Arginine dominated this site on the MobA/VirD2-like nuclease domain-containing protein from Halalkalicoccus. A binder had to face a cluster of positive charges, spread over helix and loop, while also fitting against the long side chains that carried them. The starting design was a 116-residue nanobody, and each round tried a swap on the incumbent, the best design so far.

Target sequence: MHGDARDTIYKTDYADDAGTEKLTNYLQHDQQAIRDRTGRPMSKKEIEQFNEKAAGKRNRHIIISPRDHGERSDEDLDRATRRYMRDMTEERPTADYVYSVHDDKENGRDVHIAMTANDKTDLAMYPDDIERERKRAHETYLEYGRDRTRENEQELQQEQQNERTRGHGRGR

Starting nanobody: QVQLQESGGGLVQAGGSLRLSCAASGNISSIYFMGWYRQAPGKEREFVAGIDDVGTTYADSVKGRFTISRDNAKNTVYLQMNSLKPEDTAVYYCAAFKISTAEQYWGQGTQVTVSS

In silico complex, binder last:
Amino acid sequence: MHGDARDTIYKTDYADDAGTEKLTNYLQHDQQAIRDRTGRPMSKKEIEQFNEKAAGKRNRHIIISPRDHGERSDEDLDRATRRYMRDMTEERPTADYVYSVHDDKENGRDVHIAMTANDKTDLAMYPDDIERERKRAHETYLEYGRDRTRENEQELQQEQQNERTRGHGRGR
Amino acid sequence: QVQLQESGGGLVQAGGSLRLSCAASGNISSIYFMGWYRQAPGKEREFVAGIDDVGTTYADSVKGRFTISRDNAKNTVYLQMNSLKPEDTAVYYCAAFKISTAEQYWGQGTQVTVSS
Repeated sequence: MHGDARDTIYKTDYADDAGTEKLTNYLQHDQQAIRDRTGRPMSKKEIEQFNEKAAGKRNRHIIISPRDHGERSDEDLDRATRRYMRDMTEERPTADYVYSVHDDKENGRDVHIAMTANDKTDLAMYPDDIERERKRAHETYLEYGRDRTRENEQELQQEQQNERTRGHGRGR
Repeated sequence: QVQLQESGGGLVQAGGSLRLSCAASGNISSIYFMGWYRQAPGKEREFVAGIDDVGTTYADSVKGRFTISRDNAKNTVYLQMNSLKPEDTAVYYCAAFKISTAEQYWGQGTQVTVSS
């Protein structure tokens, strides 16, 4: 089946292009911030500007639900999202995006991404593309969570080792 | 708590180059992003280029002309600006953001003026 990636949900489709809804409506969730490509929370005016750029275009919405095993923070999801989207848009030069991390107790945490592009081919995803991106997203979100955990464990072990060395040696 | 020291702005002819610098000092351990924004008179401040914990990002209007880099030993970011155009005229601000907080630190800004 999808082996290591079967726990990651990746949903995407074109957003409503009839112009009856703002693109960022797909990102609204309680008090969660909408963030730009730098991870910075967007102001209301910045959101309006993004929606104006997207108006009248056939835009794309992506939902990524990495399986959260309890220890990933919103910062971890934020980093993974920015890394994933950097890689995903590398060959999509007119694409721009904004995102939000949602914390839904019934459905767990997921990431909503809204994309627009001046060249509509930069938004194209066929079934093979979607499956490839699901696997890549799975690996990226796993890597950023695991790498930080491993780094913290290594830092703790190093600190314990340094304390033993300092306790054996002299102070300053 | 974080201090940003900018340098490198000035007046340059169209087609010319400038290099901006921004050194960070103070409590910098939790900064995940350093970069540049700019604001022309009567316009909104806009993102130019940045380095964060996952790589570099550029605004579309500067891709291929501007290059951001970082010297970790000096906690300094640089913006190499090539092929400058009159529309690049603005005050350029260094920015630094901390992880998952609203804390944003800004430099005082440096004027870049590109003459025809």

Structures and outcomes were computed, not measured, with each effect resting on a model's assessment of the predicted interface. Numbering is sequential along each chain and follows no antibody scheme.

At the start, the nanobody's CDR2 loop lay against the target helix bearing Arg79, Arg82, Arg83 and Arg86, where binder Asp52 and Asp53 formed salt bridges. Binder Tyr32, Phe33, Phe47 and Phe97 met the target loop around Thr38 and Arg40.

## Round 1: V54I

The prediction put V54I, in CDR2, far behind the incumbent. Val54 had nestled among target Arg79, Arg82, Arg83 and Tyr144, its backbone hydrogen-bonded to Arg86. With isoleucine, the nanobody could not be placed reliably. The swap added just one methylene, suggesting that there was little spare room.

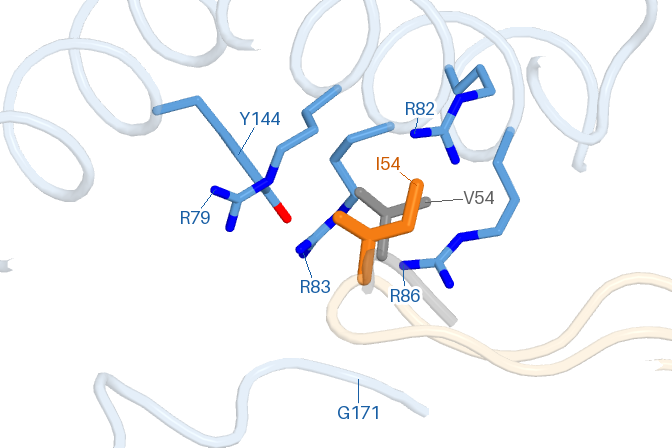
V54I, with the old side chain gray, the new one orange, and target residues including Arg79, Arg82, Arg83 and Tyr144 blue. Here and below, any dashes link polar atoms that lie close in one sampled model; some don't hold up in repeat predictions, and the text doesn't count them.

## Round 2: D53Y

D53Y, also in CDR2, was predicted to be strongly affinity-reducing. Asp53 had rested against target Arg79 and formed salt bridges with it and Arg82. Tyrosine removed the complementary charge and added bulk, either of which might explain why no dependable pose emerged.

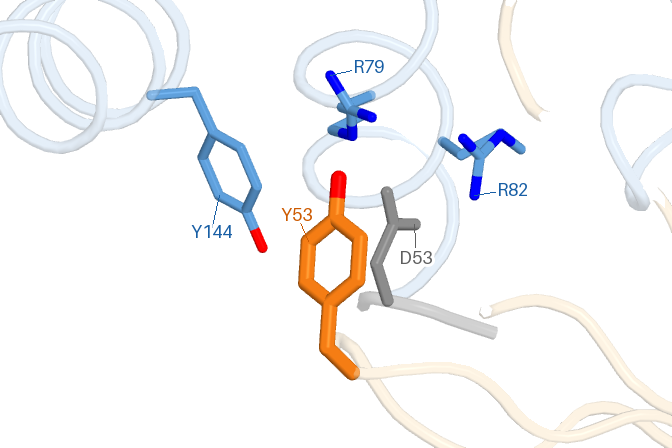
D53Y laid onto the earlier pose, beside target Arg79, Arg82 and Tyr144.

## Round 3: V54E

For V54E, predicted affinity showed a steep decline from the incumbent. An acid might seem suited to the target arginines around Val54, yet the model found no convincing complex. Valine probably fitted against their hydrocarbon stems, a poor setting for a longer, charged side chain.

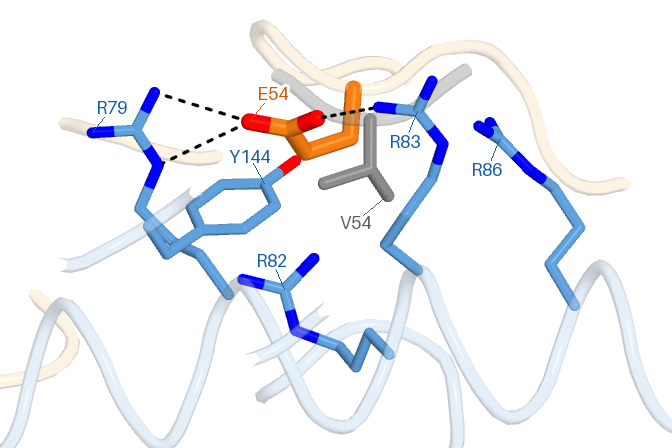
V54E among target Arg79, Arg82, Arg83, Arg86 and Tyr144.

## Round 4: Y58I

Y58I, in CDR2, was expected to come out about level with the incumbent and was not kept. Tyr58 had made a backbone hydrogen bond to target Arg37, whereas isoleucine only grazed that residue. Neither the ring nor that bond appeared essential.

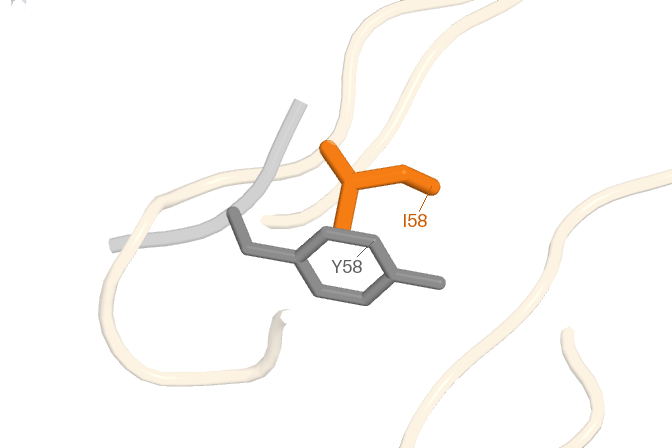
Y58I, with no target residue near enough to be drawn.

## Round 5: F97Y

The model marked F97Y, in CDR3, as sharply affinity-reducing. Phe97 had lain against target Arg40, but the variant had no trustworthy pose. The added hydroxyl may have been crowded, or buried without a hydrogen-bonding partner.

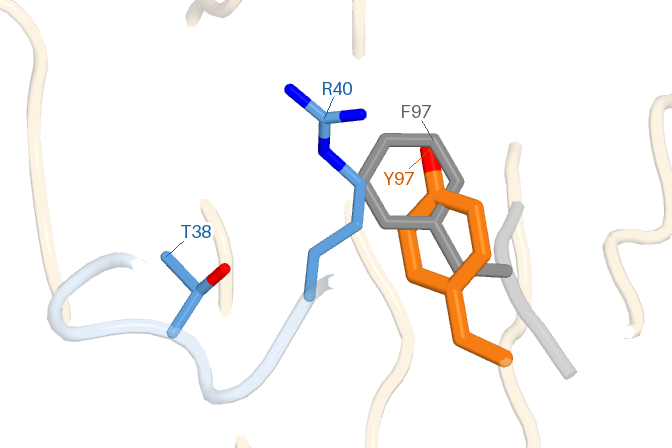
F97Y beside target Thr38 and Arg40.

## Round 6: D53Q

D53Q brought a large fall in computed affinity. Glutamine could offer hydrogen bonds but could not replace the salt bridges from Asp53 to target Arg79 and Arg82, and the placement became uncertain. Together with the tyrosine result, this pointed to a need for negative charge.

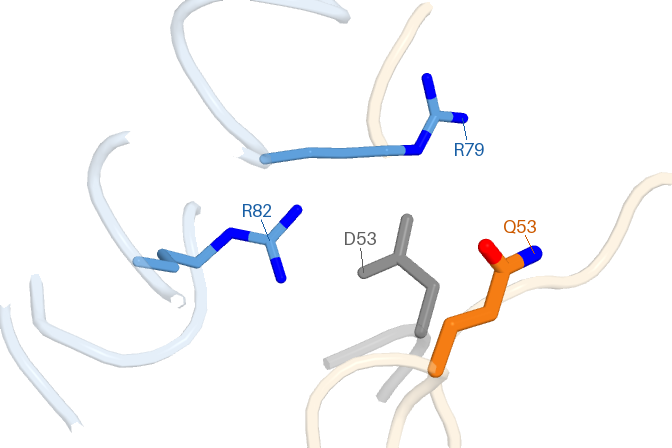
D53Q laid onto the earlier pose, with target Arg79 and Arg82.

## Round 7: Y58F

Y58F came out ahead in the prediction and became the incumbent. Phenylalanine shed the hydroxyl while keeping the ring and the backbone hydrogen bond to target Arg37. That unchanged contact did not explain the gain.

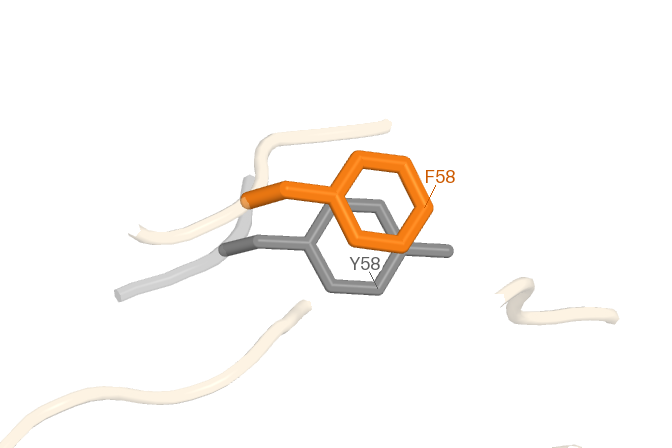
Y58F, with no target residue within drawing distance.

## Round 8: Y32H

Y32H, in CDR1, was modelled as strongly affinity-reducing. Tyr32 had spanned both parts of the site, hydrogen-bonding to the backbone of target Thr38 and leaning on Arg82. Histidine gave no reliable pose, perhaps because its smaller ring could not reach both.

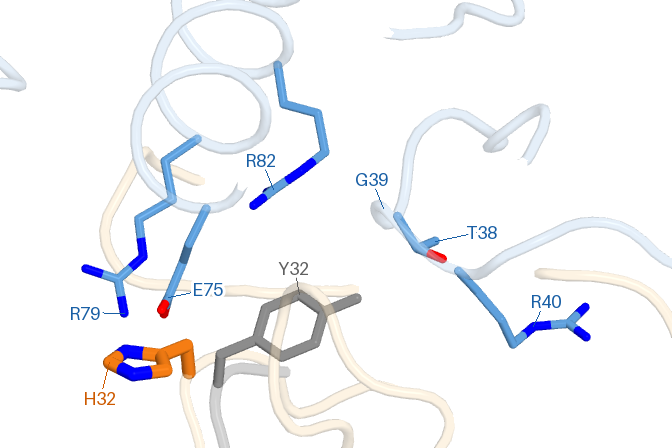
Y32H with nearby target residues, including Thr38, Arg40 and Arg82.

## Round 9: V54Q

With V54Q, predicted affinity dropped far below the incumbent's. Val54 had still sat among target Arg79, Arg82, Arg83 and Tyr144, its backbone now bonded to Arg83. Glutamine left the complex unresolved. Hydrophobic, acidic and neutral polar replacements had all fared badly, making their greater size a plausible common cause.

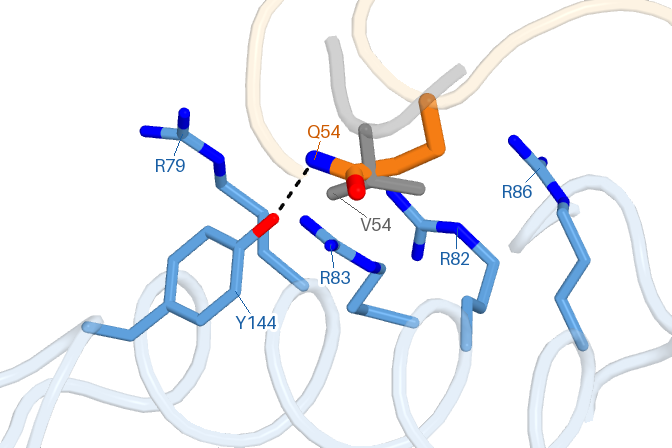
V54Q among target Arg79, Arg82, Arg83, Arg86 and Tyr144.

## Round 10: I99K

I99K, in CDR3, was predicted to finish ahead of the incumbent and was carried forward with Y58F. Ile99 had pressed against target Glu75, while lysine hardly touched it. Elsewhere, binder framework Tyr37 gained a hydrogen bond to target Arg40. That bond, or a positive charge near Glu75, may have helped, although lysine made no salt bridge.

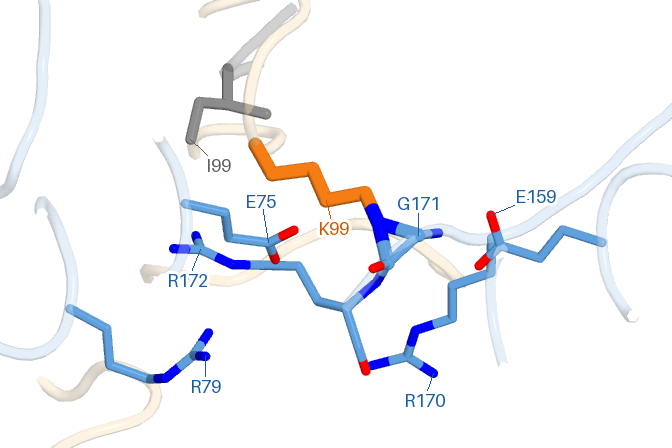
I99K with target residues including Glu75, Arg79 and Glu159.

## Round 11: T57Q

T57Q, in CDR2, was computed to be roughly affinity-neutral and was set aside. Thr57 by now simply rested on target Arg86. Glutamine kept that contact and hydrogen-bonded to target Arg37, including its backbone. Binder Tyr37, Lys99 and Gln104 also gained contacts with target Thr38, Glu75 and Pro41, respectively. However, binder Val54 lost its packing against target Arg82, and binder Gly55 its backbone bond to Arg86. Gains along the loop may have been cancelled by these losses on the helix.

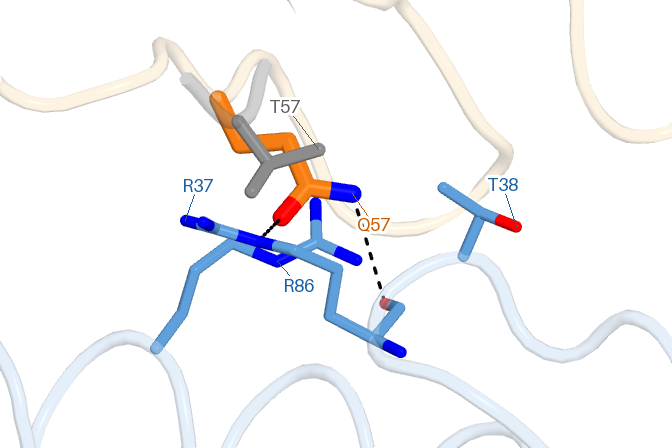
T57Q beside target Arg37, Thr38 and Arg86.

## Round 12: Y32N

Y32N produced a steep decline in expected affinity. The contacts of Tyr32 with target Thr38 and Arg82 gave way to an uncertain pose. Asparagine, like histidine, can hydrogen-bond, so polarity alone seemed insufficient without tyrosine's reach and broad ring.

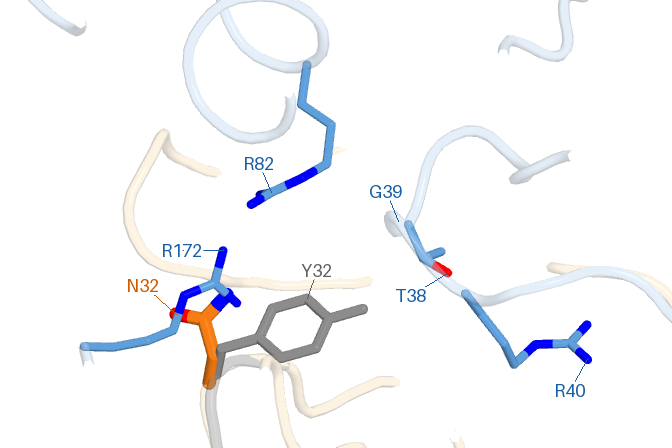
Y32N laid onto the earlier pose, near target Thr38, Gly39, Arg40 and Arg82.

## Round 13: T57W

The prediction left T57W far behind the incumbent. Tryptophan kept the contact with target Arg86 and reached Arg37, but the nanobody shifted. Although binder Lys99 now met target Glu75, the framework lost the bond from Tyr37 to target Arg40, along with the packing of Glu44 on target Gln49 and Phe47 on target Arg37. Accommodating the large ring probably disturbed these contacts.

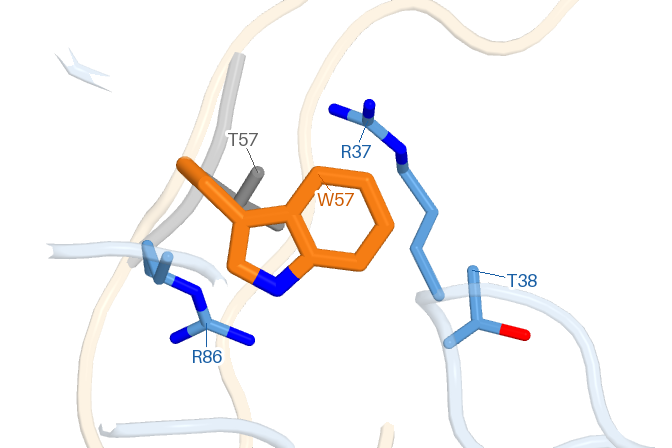
T57W with the old binder laid onto the new pose, beside target Arg37, Thr38 and Arg86.

## Round 14: A102S

A102S, in CDR3, registered as about affinity-neutral in the model and was not retained. Ala102 had sat against target Pro41, which serine only brushed. This small contact apparently contributed little.

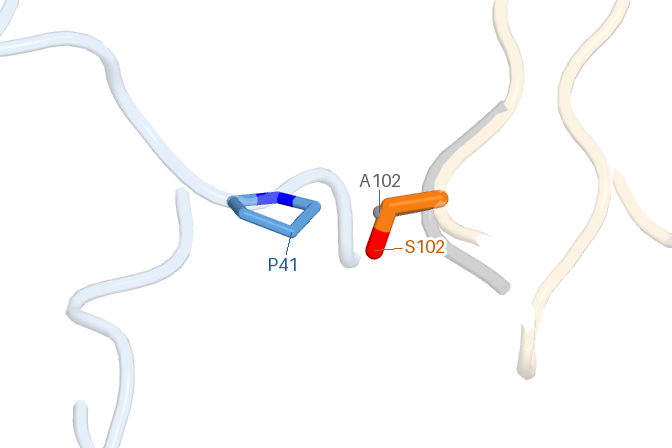
A102S beside target Pro41.

## Round 15: F97E

For F97E, modelled affinity fell sharply from the incumbent's. Phe97 had been packing against target Thr38 as well as Arg40, and glutamate yielded no credible arrangement. A possible charge pair with arginine seemed a poor substitute for the ring's flat, nonpolar surface.

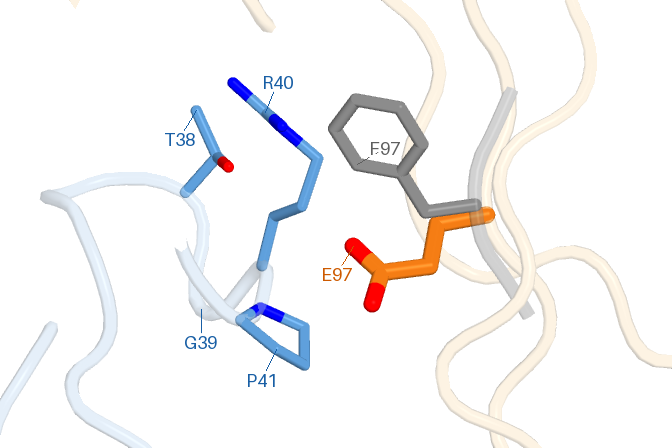
F97E laid onto the earlier pose, with target Thr38, Gly39, Arg40 and Pro41.

## Round 16: F97L

F97L was expected to trail the incumbent by a wide margin. Leucine retained contact with target Arg40, against which binder Tyr37 now also packed, but lost target Thr38. Read with the tyrosine and glutamate results, this suggested that the position needed both phenylalanine's shape and its nonpolar character.

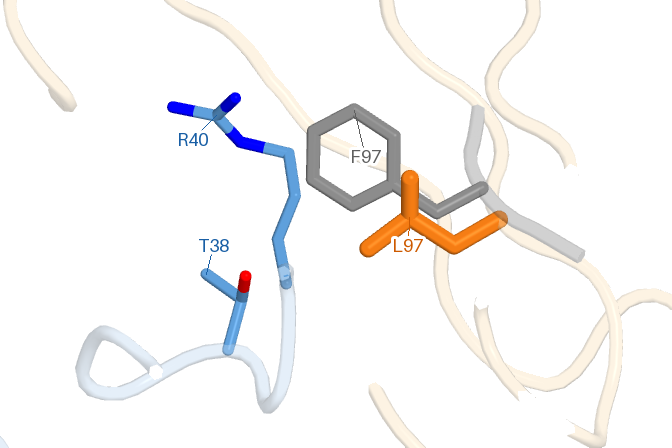
F97L beside target Thr38 and Arg40.

## Round 17: T57V

T57V was predicted to be essentially affinity-neutral, so the incumbent stayed. Valine kept the contact with target Arg86 and added packing against Arg37, while the pose shifted and binder Glu44 lost its packing on target Gln49. Threonine's hydroxyl seemed dispensable, and a shift in pose was not necessarily costly.

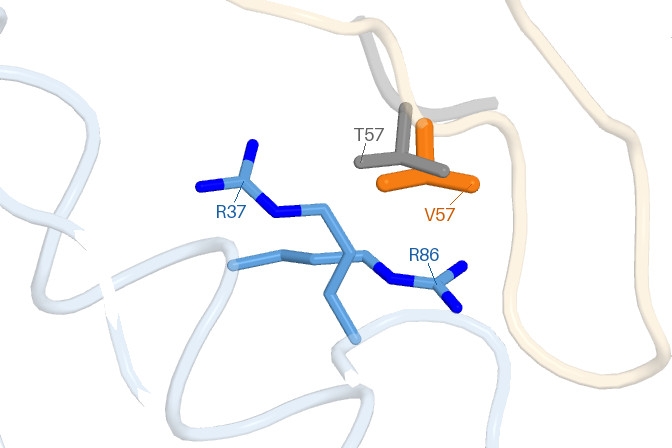
T57V beside target Arg37 and Arg86.

## The resulting design

The best design was Y58F+I99K. Its predicted binding was far better than that of the start, with moderate confidence in the modelled interface.

Final nanobody: QVQLQESGGGLVQAGGSLRLSCAASGNISSIYFMGWYRQAPGKEREFVAGIDDVGTTFADSVKGRFTISRDNAKNTVYLQMNSLKPEDTAVYYCAAFKKSTAEQYWGQGTQVTVSS

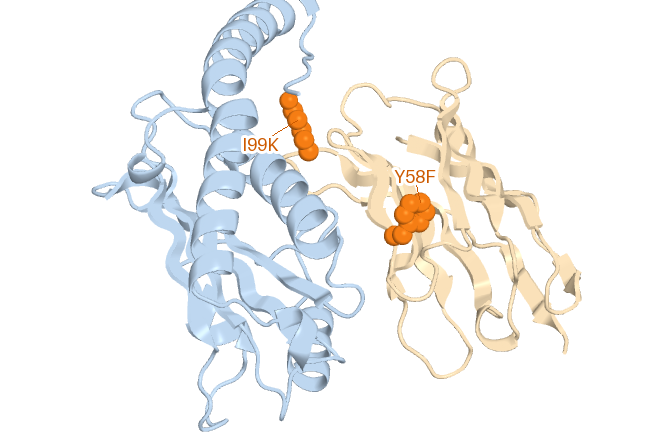
The whole final complex, with the target pale blue, the binder pale orange and the side chains changed by Y58F+I99K as orange spheres.

Against the target's arginine-rich helix, the predictions favored acidic residues next to a compact hydrophobic one. Binder Asp52 paired with target Arg82 and Arg86, though it was never varied, and Asp53 paired with Arg82. Val54 outperformed every larger replacement tried. Against the target loop, they favored particular aromatic side chains: binder Tyr32 for its reach and hydrogen bond, and Phe97 for its unsubstituted ring. Binder Phe33, Tyr37 and Phe47 also met this loop but went untested.

Other binder positions allowed more freedom. The predictions preferred phenylalanine at 58 and lysine at 99, and tolerated glutamine or valine at 57 and serine at 102. They argued against removing the charge at 53, enlarging 54, shortening 32, replacing the phenylalanine at 97 or putting tryptophan at 57. Even on so positive a surface, they disfavored acids at 54 and 97, where the arginines appeared to serve as surfaces for nonpolar packing.